The starting design is a nanobody that sits against the flagellar assembly factor FliW using all three of its CDR loops. The structures and binding outcomes described here are computational estimates, and none has been measured.

Target sequence: MNIYTKYFGNIKIDPRKIITFPKGIPAFEKSKQYVLLEIEENDNFQCLQSIENVEVAFFLIVPWNFFPDYELNIPQEDLKELKITKIEQVALYNIVSISENLQKMTANLLAPIVINQETLQGKQVILHQENYHTKHPLLFDEKKEEV

Starting nanobody: EVQLVESGGGLVQPGGSLRLSCAASGRLNLNDYAAWYRQAPGKGRELVAGIRGLGITKYADSVKGRFTISRDNAKNTLYLQMNSLRPEDTAVYYCAAMSLELEGGRIRRLGPPDYWGQGTLVTVSS

Predicted structure:
Amino acid sequence: MNIYTKYFGNIKIDPRKIITFPKGIPAFEKSKQYVLLEIEENDNFQCLQSIENVEVAFFLIVPWNFFPDYELNIPQEDLKELKITKIEQVALYNIVSISENLQKMTANLLAPIVINQETLQGKQVILHQENYHTKHPLLFDEKKEEV
Amino acid sequence: EVQLVESGGGLVQPGGSLRLSCAASGRLNLNDYAAWYRQAPGKGRELVAGIRGLGITKYADSVKGRFTISRDNAKNTLYLQMNSLRPEDTAVYYCAAMSLELEGGRIRRLGPPDYWGQGTLVTVSS
Repeated sequence: MNIYTKYFGNIKIDPRKIITFPKGIPAFEKSKQYVLLEIEENDNFQCLQSIENVEVAFFLIVPWNFFPDYELNIPQEDLKELKITKIEQVALYNIVSISENLQKMTANLLAPIVINQETLQGKQVILHQENYHTKHPLLFDEKKEEV
Repeated sequence: EVQLVESGGGLVQPGGSLRLSCAASGRLNLNDYAAWYRQAPGKGRELVAGIRGLGITKYADSVKGRFTISRDNAKNTLYLQMNSLRPEDTAVYYCAAMSLELEGGRIRRLGPPDYWGQGTLVTVSS
């Protein structure tokens, strides 16, 4: 299956890896089908690309790579909606924003992207934890060529 | 607690093949970074291949087309298929992963930032 992407041109994807967001993502509710793409230049980031709208794409991180103490209380209603009962079902990411200065990236720790890996259904979940907000600064890792 | 145990290393001729396995006690989380690293004597540890959530893979340029990383979630096992082996592939191979838990709706990292196995030696001798 070929798709157009915001940052990677026309690519071939496996339709079996399409992730469905039945309610979409807030502010982008019309886009319900996504694919997760790797970024070759930097393996700390992934891209969630709408297959329905080329302009809808989000940069993602795995939060524990940048926020080792991140701890989420996912509302039970969201777990039930996603049919999540065990940790092996969970794929979890946070959307990152890039300001005009590319060294000033922030992560939305208030509203993680939660995906059930078995059903390939996802949701942006809003947490109820006072220490998390939508723009947490990233500390960029050192290059891996160091000894 | 998660323990990672590598196996499948050994002595092999150039051009040969090996399949490494990494068995986890506990659960490898697909939201984790799970990967194979290698370290030749006197060298730094380098990434060989990684697999991320939802099955996305990455390879070092030196191994692309020769090595394949895979994961069997039912067996909680990470694999590295190594084909067309060369003397420069000689190293101790390590697997690494992160462990998460889900308890009463709470998700957090369990244990140190990265778990590492003890390694398995691969020797490619001409």

Numbering runs sequentially along each chain, with no antibody scheme applied. In CDR3, Met98, Leu100, Leu102 and Ile107 cover a largely hydrophobic patch around the target's Trp64 and Ile87. The same loop makes backbone hydrogen bonds to target Leu72 and Ile74, and places Arg106 and Arg108 against target Glu71. In CDR2, Leu54 nestles among target Ile19, Ala91, Ile115 and Gln117, while Arg52 and Lys58 meet target Asp43. CDR1 adds a salt bridge from Arg27 to target Glu88.

Each mutant carries one edit to the nanobody and is compared with the baseline, the best design so far.

## Mutant 1: Leu100Met

Leu100Met, in CDR3, performs on a par with the starting design in silico. Methionine lies against the target's Trp64 and Ile87 just as leucine does, suggesting that either hydrophobic shape serves here. Leu100 stays.

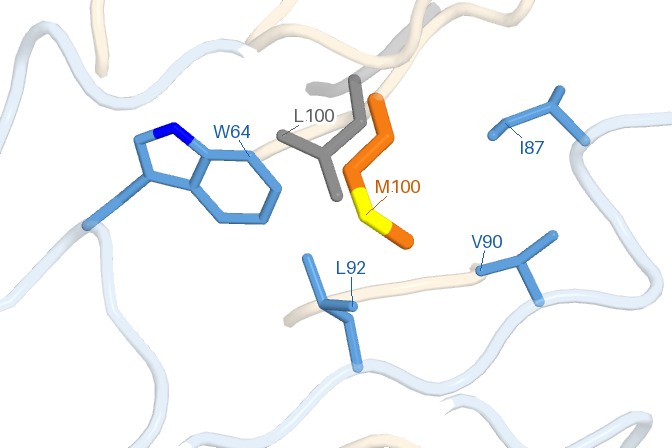
Leu100Met beside target Trp64, Ile87 and Val90, with the old side chain in gray, the new one in orange and target residues in blue. Only one of the repeated predictions is pictured each time, with dashes for its possible hydrogen bonds; the text counts only contacts that most of the models share.

## Mutant 2: Gly53Ser

Gly53Ser, in CDR2, outperforms the baseline in silico. Glycine only grazes target Leu36 and Tyr93, whereas serine rests on target Ala91 and hydrogen-bonds to Tyr93. Elsewhere, binder Asn31 gains contact with target Ile87, and binder Arg52 loses its packing and hydrogen bond with target Asp43. A small side chain probably fills space that glycine leaves empty. Ser53 is carried forward.

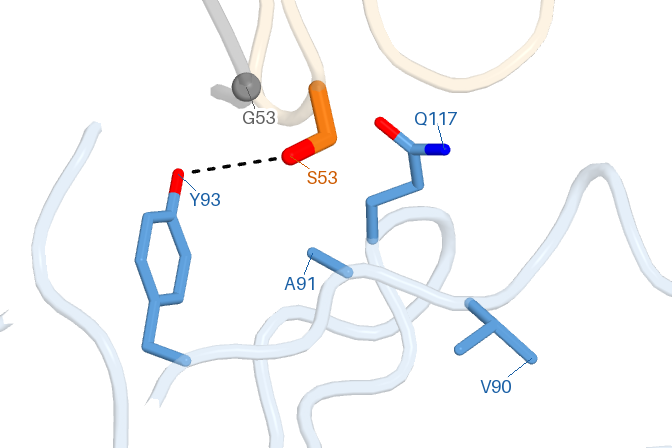
Gly53Ser with target Val90, Ala91, Tyr93 and Gln117.

## Mutant 3: Arg108Leu

With Arg108Leu in CDR3, the design underperforms in silico. Arginine lies along the target's Glu71, which leucine hardly reaches. A long, positive side chain seems a better neighbor for this acidic residue than a shorter nonpolar one, even without a salt bridge. The baseline keeps Arg108.

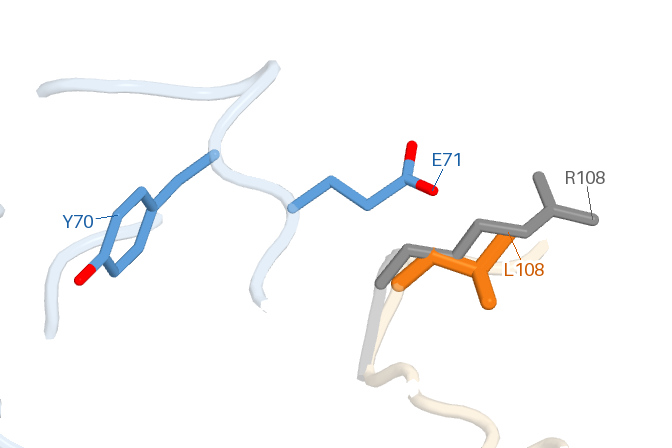
Arg108Leu next to target Tyr70 and Glu71.

## Mutant 4: Arg106Tyr

The CDR3 edit Arg106Tyr comes out about level with the baseline. A salt bridge to target Glu71 gives way to tyrosine contacts across Glu71, Leu72 and Asn73, while binder Met98 loses touch with target Trp64. The ring's broader coverage may offset those losses, but the edit is not kept.

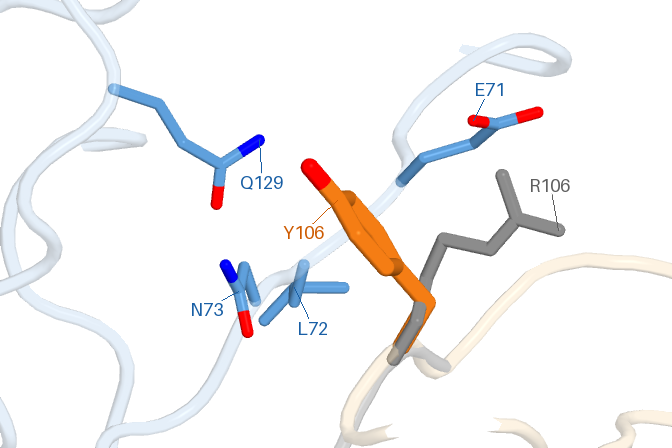
Arg106Tyr with target Glu71, Leu72 and Asn73.

## Mutant 5: Asp32Asn

In CDR1, Asp32Asn outperforms the baseline in silico. Aspartate skims the target's Val62 and Trp64, and asparagine only skims its Val90. The hydrogen bond from binder Ser53 to target Tyr93 disappears, as does the contact of binder Asn31 with target Ile87, so the contacts do not explain the gain.

One possibility is that a neutral amide is easier than a charged carboxylate to draw out of water beside a hydrophobic surface. Asn32 joins Ser53 in the baseline.

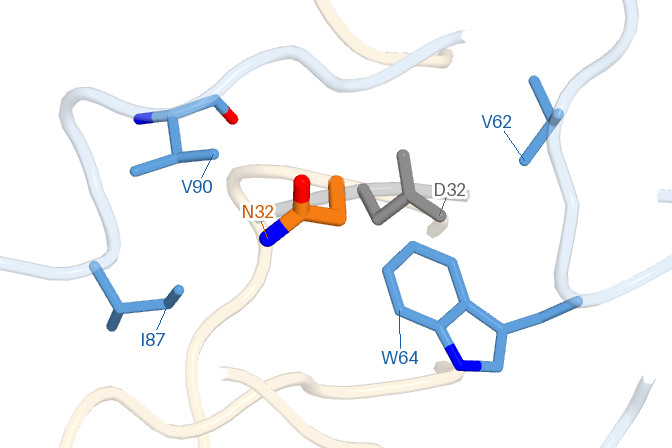
Asp32Asn near target Val62, Trp64, Ile87 and Val90.

## Mutant 6: Tyr33Ile

Tyr33Ile, also in CDR1, underperforms in silico. Tyrosine has no consistent contact with FliW in this baseline, yet in the mutant both Ile33 and binder Ala35 touch the target's Val147. Added contact evidently does not guarantee improvement, and the aromatic ring may help support the nanobody's own loops. Tyr33 remains.

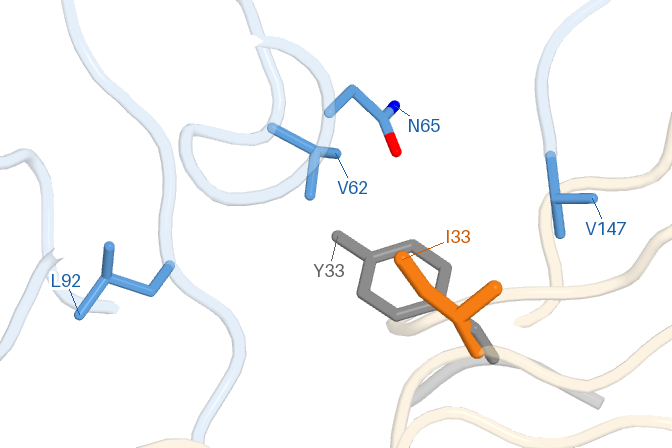
Tyr33Ile with target Val62, Asn65, Leu92 and Val147.

## Mutant 7: Leu54Thr

Leu54Thr, in CDR2, underperforms by a wide margin in silico. Leucine fits among target Ala91, Tyr93, Ile115 and Gln117, and its backbone hydrogen-bonds to Gln117. The smaller, more polar threonine keeps none of these contacts. Over in CDR3, Arg109 also loses its hold on target Pro68, which suggests that Leu54 anchors the placement of the whole nanobody. Leucine is retained.

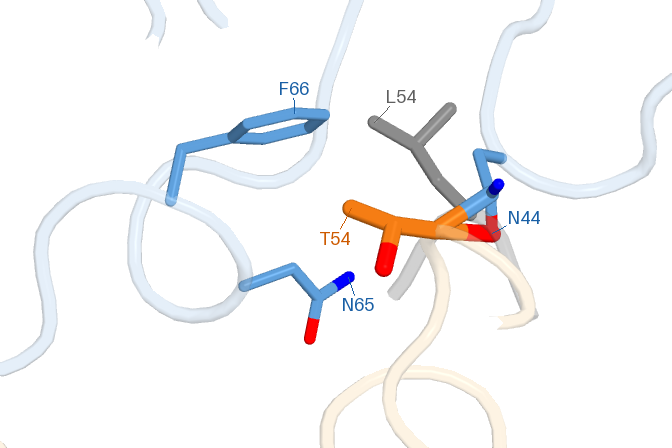
Leu54Thr, with the old binder laid onto the new pose, near target Asn44, Asn65 and Phe66.

## Mutant 8: Asn31Lys

The CDR1 mutant Asn31Lys underperforms the baseline in silico. Both side chains lie against the target's Glu88, so the contacts leave the loss unexplained. Lysine forms no salt bridge there: opposite charges can be neighbors without pairing. Asn31 stays.

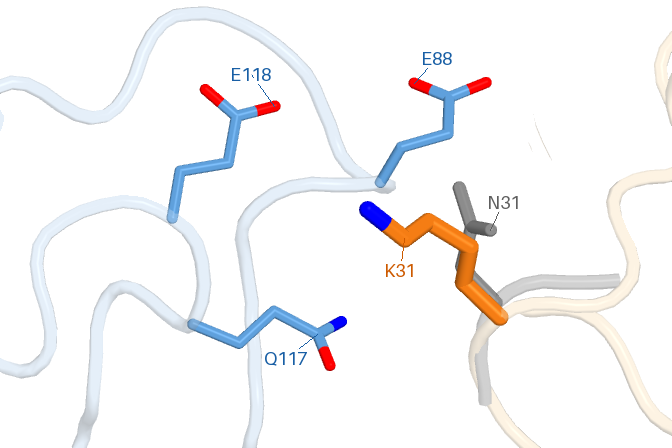
Asn31Lys beside target Glu88, Gln117 and Glu118.

## Mutant 9: Ala34Ile

Ala34Ile underperforms in silico. Neither residue at this CDR1 position engages FliW. Binder Asn31 loses contact with target Glu88, while binder Arg52 gains a hydrogen bond to the backbone of target Asp43. The cost is probably indirect, with added bulk disturbing the loop, and the edit is dropped.

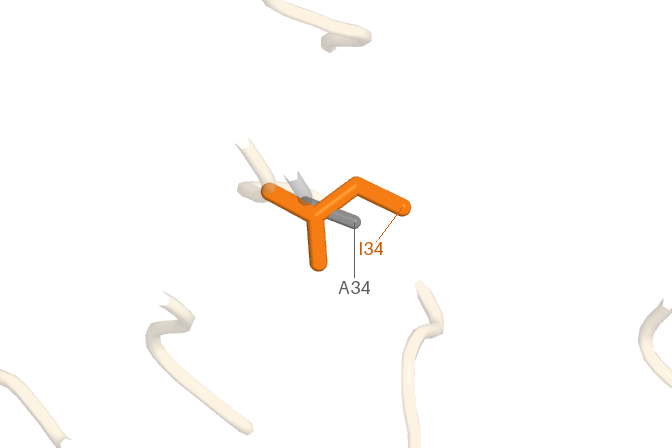
Ala34Ile, with no target residue close enough to be drawn.

## Mutant 10: Ile107Val

In CDR3, Ile107Val roughly matches the baseline. Valine, shorter by one carbon, gives up target Ile74 and Val90 but still meets Trp64 and Leu72 and preserves the backbone hydrogen bond with Leu72. Those retained interactions appear sufficient. With no gain, Ile107 remains.

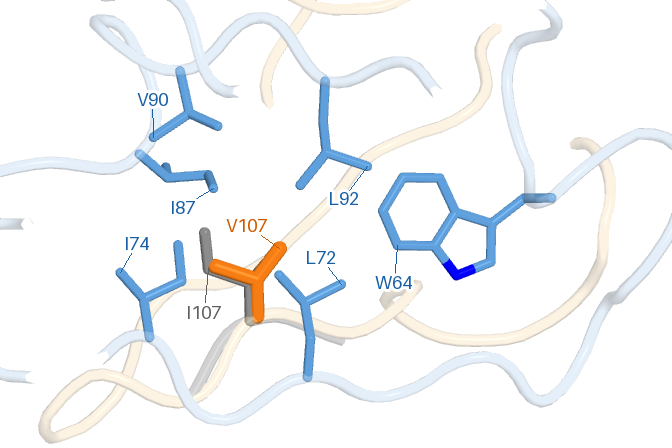
Ile107Val among target Trp64, Leu72, Ile74 and Val90.

## Mutant 11: Ala34Met

With Ala34Met in CDR1, the design underperforms severely in silico. Methionine, like alanine, makes no lasting contact with FliW. Binder Asn29 gains contact with target Ile87 and binder Ser53 regains its hydrogen bond to target Tyr93, neither of which accounts for the drop. Taken with Ala34Ile, the result suggests that the nanobody has little room at this position. Alanine stays.

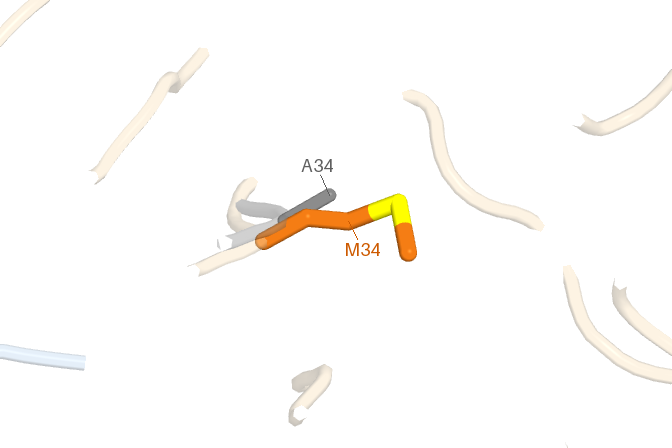
Ala34Met, with no target residue within drawing range.

## Mutant 12: Arg109Trp

Arg109Trp, in CDR3, underperforms the baseline in silico. Arginine rests on target Pro68 and hydrogen-bonds to its backbone. Tryptophan touches both Pro68 and target Trp64 but lacks that bond, and binder Asn31 picks up target Ile87. The extra contact apparently cannot replace arginine's polar interaction, so Arg109 is kept.

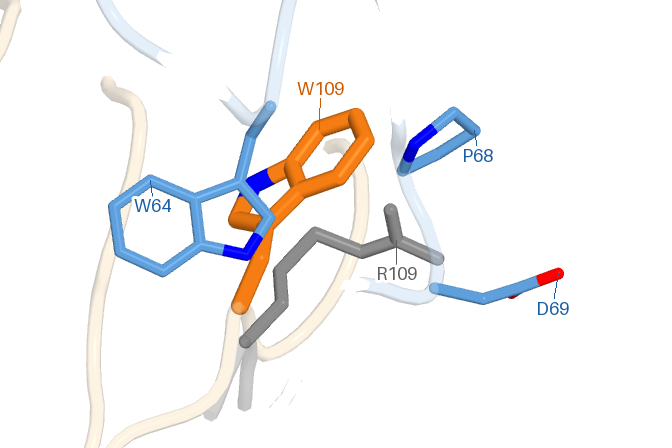
Arg109Trp with target Trp64, Pro68 and Asp69.

## Mutant 13: Gly105Thr

Gly105Thr leaves predicted performance essentially unchanged. This CDR3 position keeps its backbone hydrogen bond with target Ile74, and threonine adds a hydrogen bond to target Asn73 and contacts with Gln76 and Leu79. Binder Asn31 also bonds to the backbone of target Glu88. Perhaps the loop pays for these gains by losing the backbone angles that glycine allows. The baseline keeps Gly105.

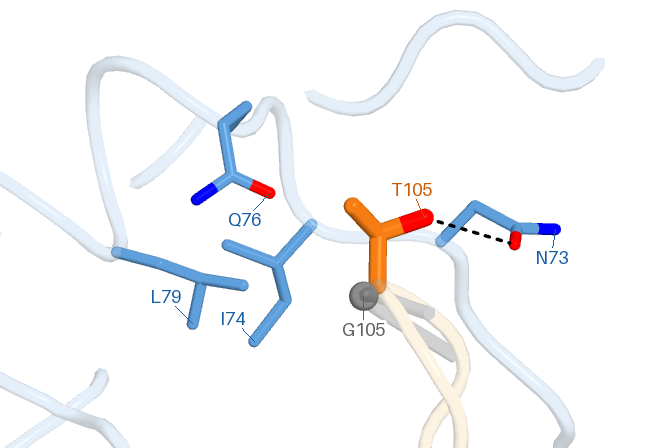
Gly105Thr beside target Asn73, Ile74, Gln76 and Leu79.

## Mutant 14: Ala35Tyr

The CDR1 edit Ala35Tyr performs about as well as the baseline. Neither side chain settles against FliW, although binder Asn32 and Arg52 gain hydrogen bonds to the backbones of target Val90 and Asp43, respectively. Bulk seems better tolerated here than at position 34, but the edit is not carried forward.

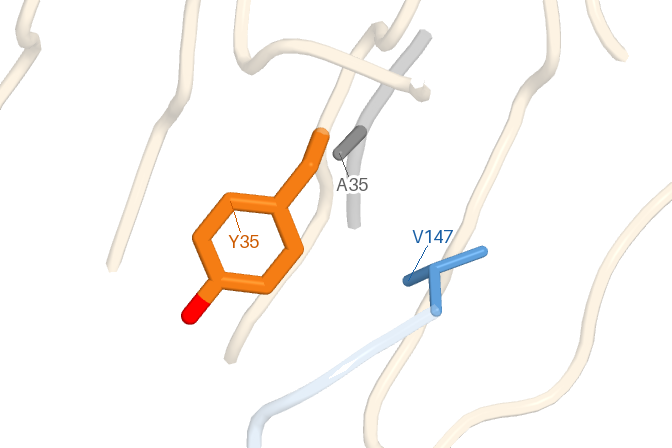
Ala35Tyr with target Val147.

## Mutant 15: Gly50Phe

In CDR2, Gly50Phe makes no clear difference in silico. Phenylalanine reaches the target's Asp43, which glycine does not, while binder Met98 loses contact with target Trp64. A nonpolar ring probably gains little beside a carboxylate, and the two changes may cancel. Gly50 stays.

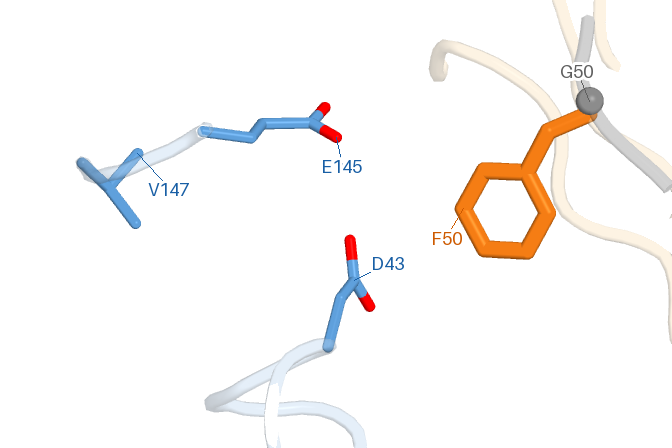
Gly50Phe near target Asp43, Glu145 and Val147.

## Mutant 16: Arg106Ile

Arg106Ile, in CDR3, runs level with the baseline. Arginine lies against target Glu71 in this baseline, and isoleucine meets target Asn73 instead. Together with the tyrosine mutant, this suggests that position 106 does not need a positive charge. Arginine remains in place.

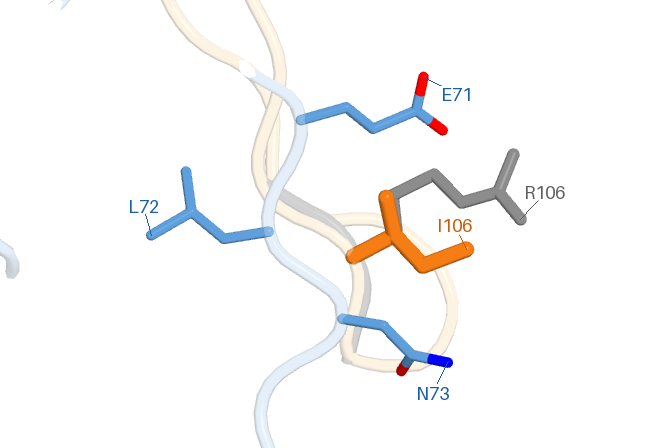
Arg106Ile beside target Glu71, Leu72 and Asn73.

## Mutant 17: Asp114Leu

Asp114Leu, in CDR3, outperforms the baseline in silico. Aspartate makes no persistent contact, and leucine just brushes the target's Val147. Binder Asn32 and Arg52 gain hydrogen bonds to the backbones of target Val90 and Asp43, but the same bonds appear with Ala35Tyr and bring no clear benefit there.

A plausible explanation is the removal of negative charge near the acidic end of the target chain, where Glu145 and Glu146 precede Val147. Leu114 is kept.

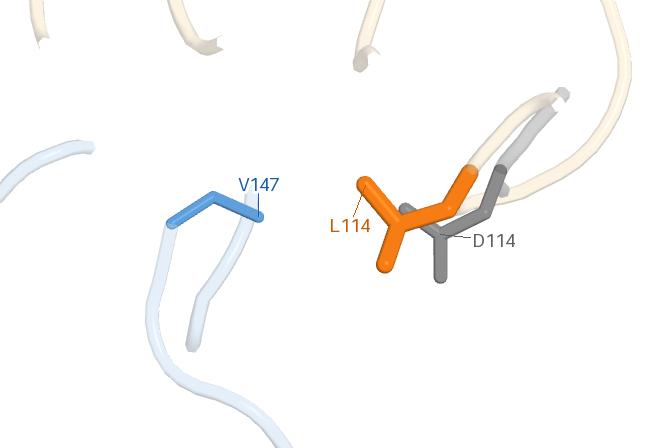
Asp114Leu with target Val147.

## What FliW wants from a binder

The best design overall combines Gly53Ser, Asp32Asn and Asp114Leu. It outperforms the start by a large margin in silico, and its interface is predicted with confidence.

Final nanobody: EVQLVESGGGLVQPGGSLRLSCAASGRLNLNNYAAWYRQAPGKGRELVAGIRSLGITKYADSVKGRFTISRDNAKNTLYLQMNSLRPEDTAVYYCAAMSLELEGGRIRRLGPPLYWGQGTLVTVSS

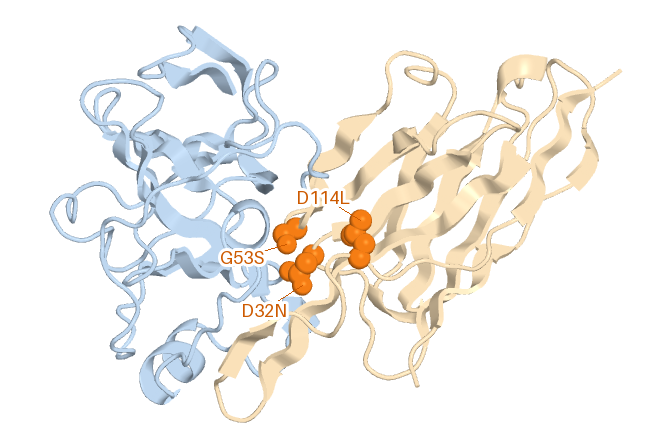
The whole final complex, with FliW in pale blue, the nanobody in pale orange and the side chains of Asn32, Ser53 and Leu114 as orange spheres.

The predictions favor hydrophobic anchors on two parts of FliW. In CDR2, Leu54 fills the site formed by target Ala91, Tyr93, Ile115 and Gln117, helped by a small serine at position 53. In CDR3, Met98, Leu100, Leu102 and Ile107 cover the region around target Trp64 and Ile87, with methionine acceptable at 100 and valine at 107.

Polar contacts surround these anchors. The backbones of binder residues 105 and 107 pair with target Ile74 and Leu72. Arginine is favored at 108, beside target Glu71, and at 109, where it bonds to the backbone of target Pro68, whereas position 106 accepts varied side chains. Binder Arg52 and Lys58 engage target Asp43. In the final model, binder Tyr33, Arg52 and Met98 also meet target Val147, and framework Tyr37 hydrogen-bonds to target Glu145.

At the edges, the predictions prefer neutral Asn32 and Leu114 to aspartates. They disfavor shrinking the Leu54 anchor to threonine, enlarging Ala34, putting lysine at 31 or isoleucine at 33, and trading Arg108 or Arg109 for the hydrophobic residues tried.